Scientist: The target is a transcriptional antiterminator from Shewanellaceae: MMTPYQPISCSLYDQIELACIKGKTIKIELLDGSEITAVPKTTETHSDKNEYLVLTNAEQEVSIRLDLIAMLHFCL

The starting nanobody, numbered sequentially along its chain, is: QVQLVESGGGLVQAGGSLRLSCAASGRSISGYNMAWFRQAPGKEREFVAAVSKNGLVTYADSVKGRFTISRDNAKNTVFLQMNSLKPEDTAVYYCAASLSGLLPRGVDEIDYWGQGTQVTVSS

Predicted structure:
């Protein structure tokens, strides 16, 4: 993404950290309205100096920049 | 049909950096998963990095931590920032697009290819 990284709220960051600690499948709503169902693992800083949430989806490791996340759903 | 044209390749010293660009035309990339692949002489084309249409990224183990893929849908362009380059990164780099809903990892998952740009990393 070419958009400049914007810091996320402390509340959302705390929820992301909690989700990684719990390690259960969650639904992640993105700013564009799309949704991802995955297991959150950890946060990382990538070589672009931005923070990413590391996810596992069907045994594939993928990452998403934190400021693209709108909401987490801890359904079930 | 989308057409993909890479640029930004060249000769760079080991440890250096290079930024590749992939300009798309014909259609907006917003509906496509985008990727970079590379092919060294005598080897098969291999996956480097991908970014989904909604912003998920994934990398080959050999480049993780050194390369960053990004997309700018407004400019219809995909980038590959390559840092800490090694001689083994020497290859022709190809921009790739996939219509499927999955992040592409294999050449058989790609719908459109660019012409490639040469990257040469000297010792």
């Amino acid at each position: 993404m070419m958009t400049p990284y914007q810091p996320i709220s402390c509340s959302l960051y705390d929820q992301i950290e909690l989700a990684c600690i719990k390690g259960k499948t969650i639904k992640i709503e993105l700013l564009d309205g799309s949704e991802i169902t995955a297991v959150p693992k950890t946060t990382e800083t990538h070589s672009d100096k931005n923070e990413y949430l590391v996810l596992t989806n069907a045994e594939q490791e993928v990452s998403i920049r934190l400021d693209l996340i709108a909401m987490l759903h801890f359904c079930l | 049909q989308v057409q993909l044209v890479e640029s930004g390749g060249g000769l760079v010293q080991a440890g250096g950096s290079l930024r590749l660009s992939c300009a798309a035309s014909g259609r907006s990339i917003s509906g496509y998963n985008m990727a970079w692949f590379r092919q060294a002489p005598g080897k098969e084309r291999e996956f480097v990095a991908a970014v989904s249409k909604n912003g998920l990224v994934t990398y080959a183990d050999s480049v993780k931590g050194r390369f960053t893929i990004s997309r700018d849908n407004a400019k219809n362009t995909v980038f590959l920032q390559m840092n800490s380059l090694k001689p083994e990164d020497t290859a022709v780099y190809y921009c790739a697009a996939s219509l499927s809903g999955l992040l592409p990892r294999g050449v058989d998952e790609i719908d459109y290819w660019g012409q490639g740009t040469q990257v040469t990393v000297s010792s």

Colleague: All structures and binding effects here are computed rather than measured.

Scientist: Does R105S, in the binder's CDR3, bring about stronger binding than the starting design?

Colleague: No, predicted binding weakens sharply, and the variant has no reliable pose. Arg105 only grazes the target's Gln60, so that contact doesn't explain such a large loss. The starting design remains the parent.

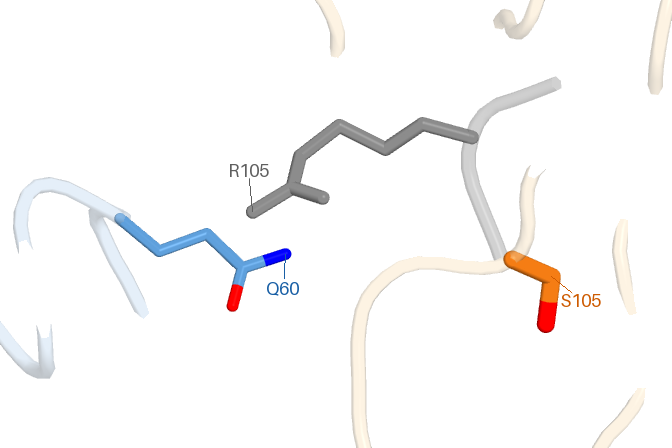
R105S near the target's Gln60, with the old side chain gray, the new one orange and target residues blue. Throughout, dashed lines are the polar contacts of just the one model drawn; only those that persist from model to model count as bonds in the text.

Scientist: Does T58H+R105S compromise binding relative to the parent?

Colleague: Yes, severely in the prediction, again without a dependable pose. In the parent, Thr58 of CDR2 hydrogen-bonds to the backbone of the target's Glu61. But R105S is very damaging alone, so we can't judge the histidine.

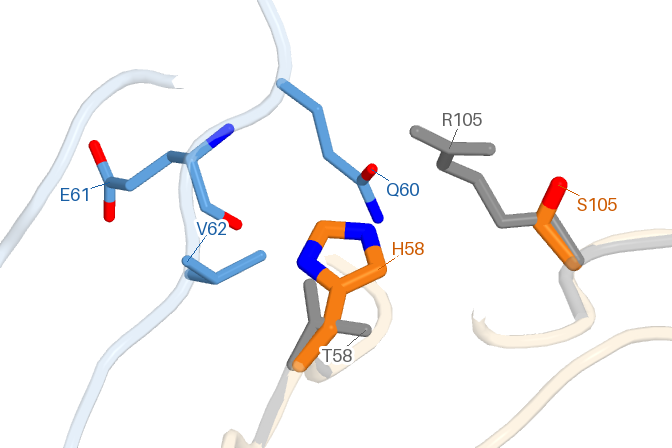
T58H+R105S laid onto the parent's pose, with the target's Gln60, Glu61 and Val62.

Scientist: What does L103T, in CDR3, do to affinity?

Colleague: Nothing meaningful; predicted affinity holds steady. Leu103 rests against the target's Val62, whereas threonine hydrogen-bonds to the target's Gln60, including through the backbone. Polar bonds seem to replace hydrophobic contact in an even trade, and the parent stays.

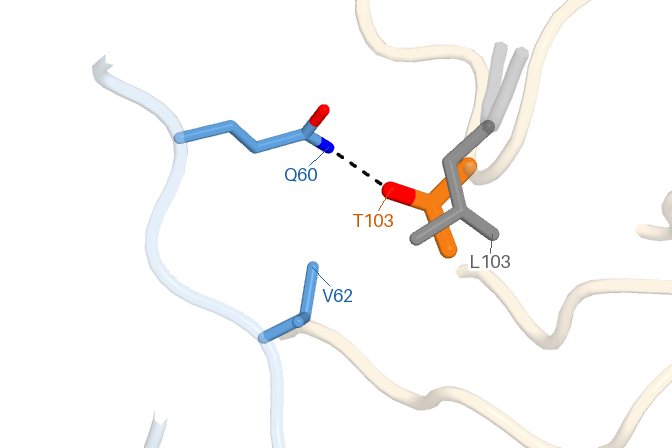
L103T with the target's Gln60 and Val62.

Scientist: Does N54H+G55F, both in CDR2, strengthen binding?

Colleague: Yes, stronger binding is predicted. Asn54 touches the target's Leu30 and hydrogen-bonds to its Ser34; histidine lies against Ser34 and bonds to the target's Asp32 instead. Gly55 only skims the target's Ser63, Ile64 and Leu68, while phenylalanine settles against its Met2 and Leu68, plausibly covering an exposed hydrophobic patch.

Elsewhere, the binder's Phe67 and Leu103 gain backbone hydrogen bonds to the target's Ser47 and Gln60 respectively, and its Leu102 meets the target's Asn57. The mutations share the credit for now, and this variant becomes the parent.

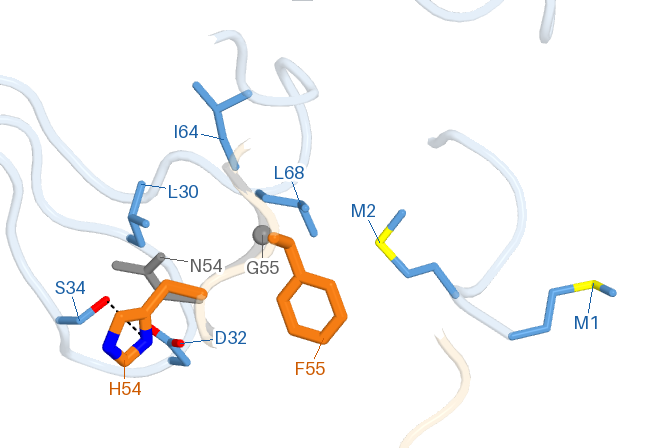
N54H+G55F with the target's Met1, Met2, Leu30, Asp32, Ser34, Ile64 and Leu68.

Scientist: Does H54N compromise binding relative to this new parent?

Colleague: Yes, the prediction is weaker. The restored asparagine bonds to the target's Ser34 but not Asp32, and the binder's Leu102 loses touch with the target's Asn57. Since the binder keeps Phe55, histidine contributes in its own right, probably by reaching the aspartate. We keep His54.

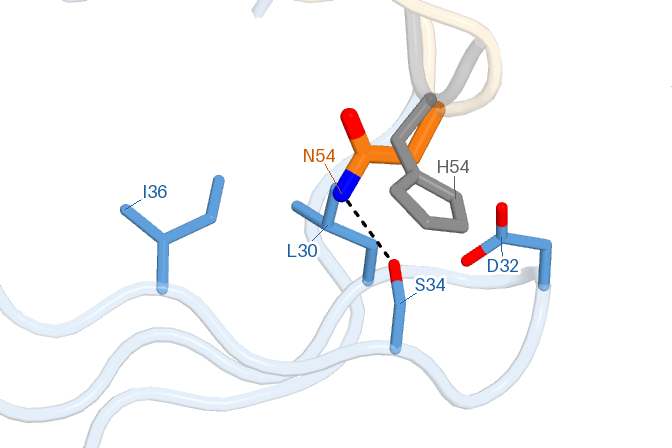
H54N with the target's Leu30, Asp32, Ser34 and Ile36.

Scientist: What does F55I+R105L do to affinity?

Colleague: It greatly lowers predicted affinity, and no trustworthy pose emerges. The variant gives up the ring lying on the target's Met2 and Leu68, along with the arginine near its Gln60. Either change could be responsible, and neither is kept.

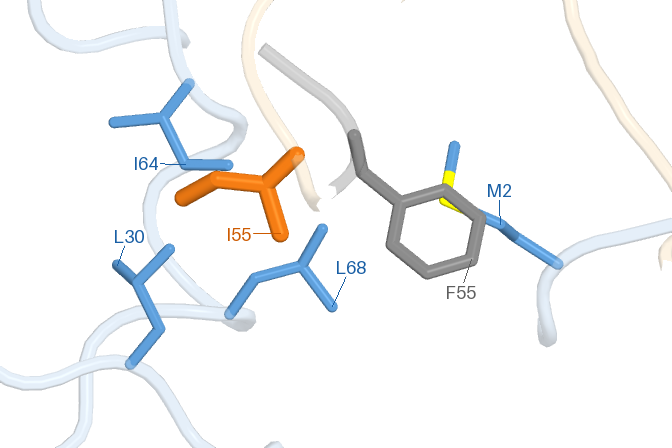
F55I laid onto the parent's pose, with the target's Met2, Leu30, Ile64 and Leu68.

Scientist: Does R105D give stronger binding than the parent?

Colleague: No, modelled binding weakens. Aspartate brushes the target's Gln60 just as arginine does, so the contacts offer no explanation. With serine also unfavorable, arginine may support the loop's shape or supply useful charge, though that is an inference. Arg105 stays.

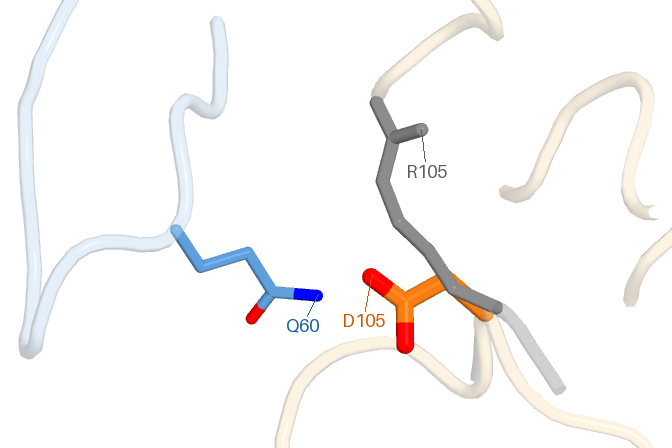
R105D with the target's Gln60.

Scientist: Does F55D+L102F, spanning CDR2 and CDR3, compromise binding?

Colleague: Yes, by a large predicted margin. Asp55 still touches the target's Leu68 but loses its Met2. Phe102 keeps leucine's contacts with the target's Ile36 and Asn57 and adds Val62. Meanwhile, the binder's Val57 leaves the target's Tyr52, and the backbone bonds to the target's Ser47 and Gln60 disappear.

Burying a carboxylate against hydrophobic residues is usually costly, which makes Asp55 suspect, but the mutations aren't separated. We keep neither.

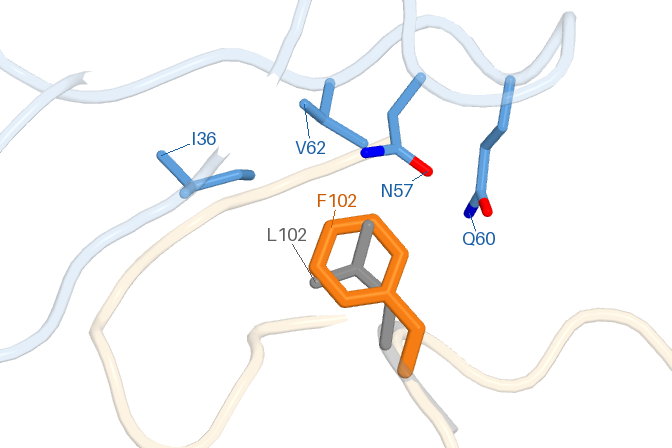
L102F with the target's Ile36, Asn57, Gln60 and Val62.

Scientist: What does L56T+L102V, in the same two loops, do to affinity?

Colleague: It lowers it a great deal in the prediction. Thr56 still meets the target's Val62 and Ile64, as leucine does. Val102, however, loses the target's Ile36 and Asn57 and only just reaches its Gln60. Both side chains are shorter and may fill the interface less well. The parent is unchanged.

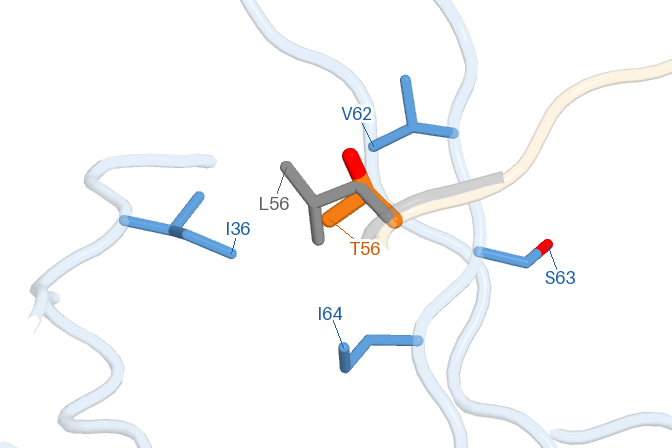
L56T with the target's Ile36, Val62, Ser63 and Ile64.

Scientist: Does L56T alone bind more strongly than the parent?

Colleague: No, predicted binding is far weaker even with the binder's Leu102 intact. Contact with the target's Val62 and Ile64 persists, but the binder loses the His54 hydrogen bond to the target's Asp32, the Lys64 salt bridge to its Glu61, and the Leu102 contact with its Asn57. A small, polar residue on this hydrophobic surface may unsettle the wider interface, so Leu56 stays.

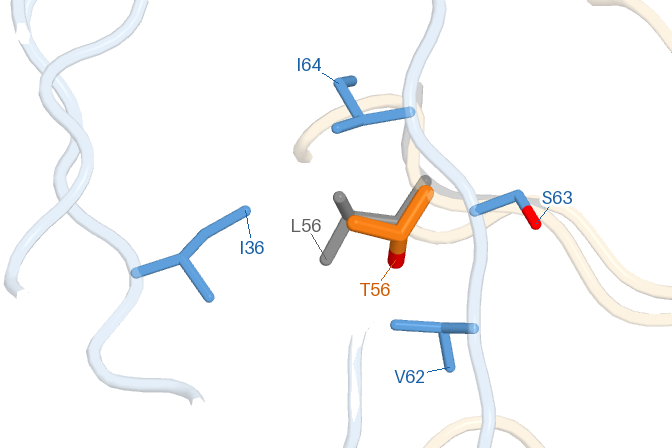
L56T as a single mutation, with the target's Ile36, Val62, Ser63 and Ile64.

Scientist: Does L103V compromise binding?

Colleague: No, it's a predicted improvement. Valine keeps the backbone hydrogen bond to the target's Gln60 and the contact with its Val62, and also nestles against Gln60. A compact, nonpolar side chain seems to fit well here. Threonine has a similar shape and only matches leucine, but that comparison uses an earlier parent. We carry Val103 forward.

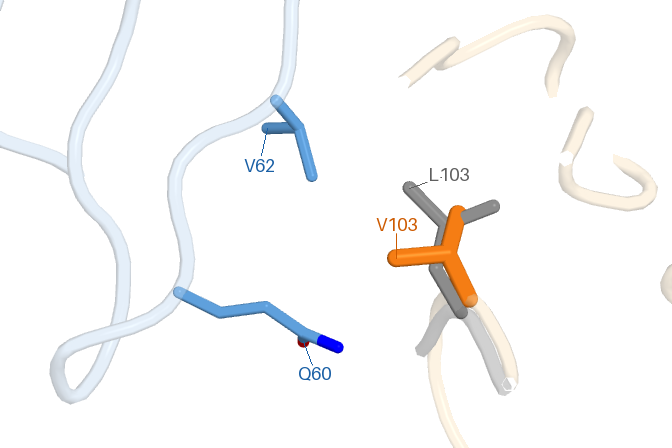
L103V with the target's Gln60 and Val62.

Scientist: What does L56Y do to affinity?

Colleague: It raises the computed affinity. Leu56 lies against the target's Ile36, Val62 and Ile64; tyrosine retains these and extends to its Leu30 and Leu55. The binder's Phe55 and Leu102 also gain contact with the target's Met2 and Val62 respectively, while its His54 loses a hydrogen bond to the target's Ser34 and its Asp72 leaves Met2.

The ring probably fills this hydrophobic surface more completely, consistent with threonine's poor showing. This variant is the new parent.

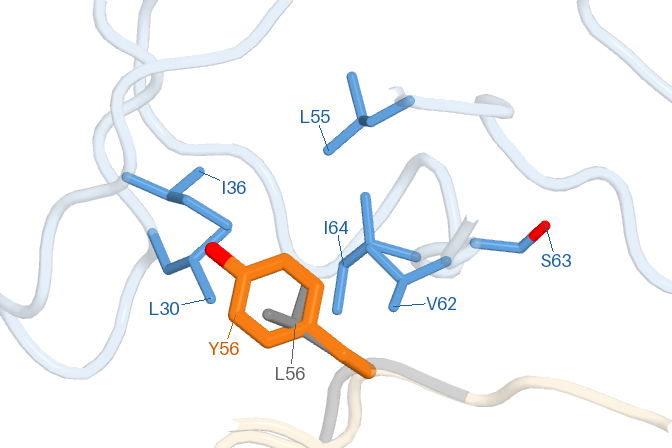
L56Y with the target's Leu30, Ile36, Leu55, Val62, Ser63 and Ile64.

Scientist: Does T58E bring about stronger binding?

Colleague: No, the prediction is much weaker, with no credible pose. The binder's Thr58 bonds to the backbone of the target's Glu61 and touches its Val62. Glutamate is longer, cannot donate that hydrogen bond when charged, and might be repelled by Glu61. Without a pose those reasons remain guesses, but Thr58 stays.

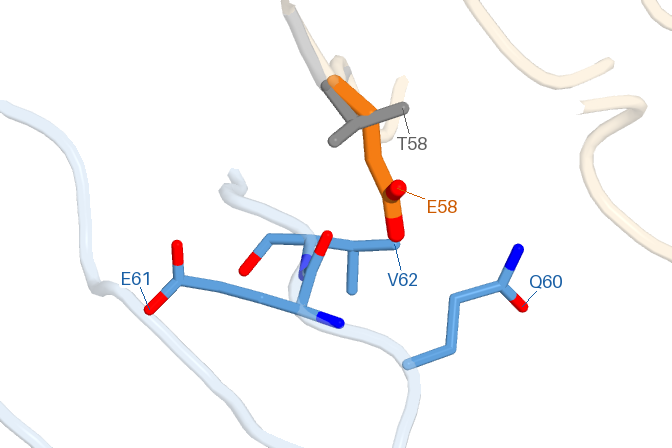
T58E laid onto the parent's pose, with the target's Gln60, Glu61 and Val62.

Scientist: Does F55V compromise binding?

Colleague: Yes, heavily, according to the prediction. Valine touches the target's Met2 and Leu68, just as phenylalanine does, but the binder's Tyr56 loses the target's Leu55. Being hydrophobic is apparently insufficient: the larger ring may cover the patch better and help seat its neighbor. That also fits the variants carrying isoleucine or aspartate here, though each has a second mutation. We retain Phe55.

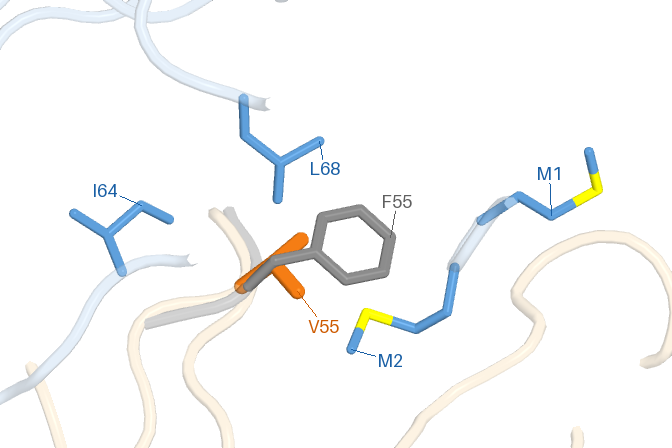
F55V with the target's Met1, Met2, Ile64 and Leu68.

Scientist: What does T58F+V103Y do to affinity?

Colleague: Predicted affinity falls steeply, and the binder can't be placed reliably. In the parent, both residues touch the target's Val62, with Thr58 bonding to the backbone of its Glu61 and Val103 to its Gln60. Bulky rings may crowd this spot, and phenylalanine lacks threonine's hydroxyl. We can't apportion the loss, and neither mutation is adopted.

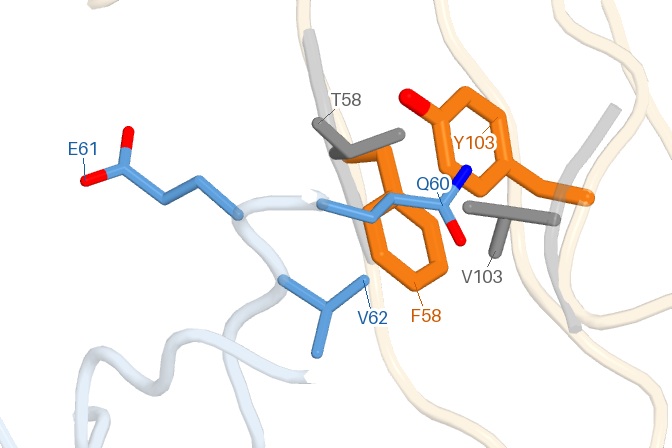
T58F+V103Y laid onto the parent's pose, with the target's Gln60, Glu61 and Val62.

Scientist: Does Y59F+L102V, in CDR2 and CDR3, strengthen binding?

Colleague: No, it is expected to weaken it greatly. Binder residue 59 hardly reaches the target's His46 with either ring. Val102 gives up the target's Ile36 and Val62 for a glancing contact with its Gln60. The binder's Tyr56 also loses the target's Leu55, and its Thr68 swaps a hydrogen bond to the target's Ser47 for simple contact.

Valine's short reach is a plausible cause, but L102V never appears alone, and the missing tyrosine hydroxyl could matter too. The parent stands.

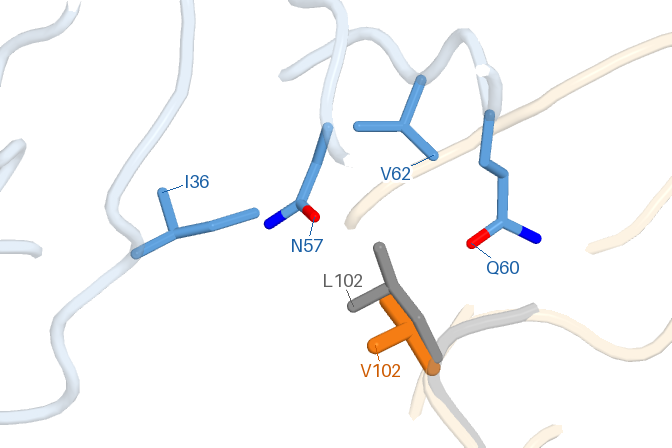
L102V with the target's Ile36, Asn57, Gln60 and Val62.

Scientist: Which design comes out best overall?

Colleague: The one carrying N54H+G55F+L56Y+L103V, with a confidently modelled interface and far stronger predicted binding than the start.

Its sequence is: QVQLVESGGGLVQAGGSLRLSCAASGRSISGYNMAWFRQAPGKEREFVAAVSKHFYVTYADSVKGRFTISRDNAKNTVFLQMNSLKPEDTAVYYCAASLSGLVPRGVDEIDYWGQGTQVTVSS

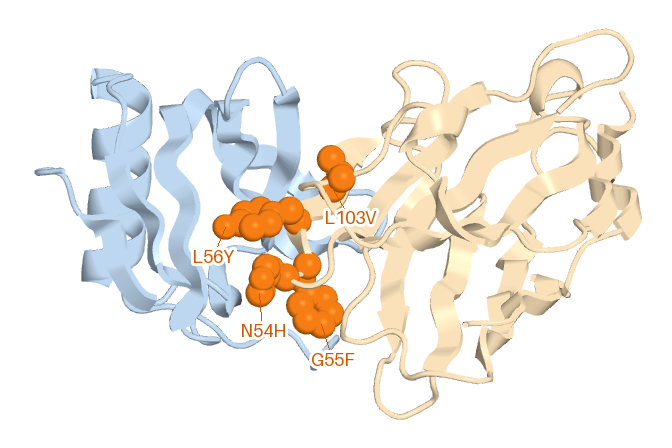
The whole final complex, with the target pale blue, the binder pale orange and side chains that differ from the start as orange spheres.

Scientist: So what does this target want from a binder?

Colleague: The predictions favor aromatic side chains in CDR2 over its hydrophobic surface: Phe55 on the target's Met2 and Leu68, and Tyr56 across its Leu30, Ile36, Leu55, Val62 and Ile64. Polar partners flank them, with the binder's His54 bonding to the target's Asp32 and its small Thr58 to the backbone of the target's Glu61. The binder's Val57 pairs backbone to backbone with the target's Ser63.

In CDR3, they favor compact, nonpolar Val103 beside the target's Gln60 and Val62, Leu102 reaching its Ile36 and Val62, and Arg105 despite its marginal contact. The framework also takes part, though no variant probes it: Lys64 forms salt bridges with the target's Glu44 and Glu61, while Phe67 and Thr68 engage its Ser47–Asp48 loop.

On the binder, the predictions argue against shrinking residues 55 or 56, placing glutamate at 58, or replacing Arg105. Shortening Leu102 and adding rings at 58 and 103 also look unfavorable, although that evidence comes only from paired mutations.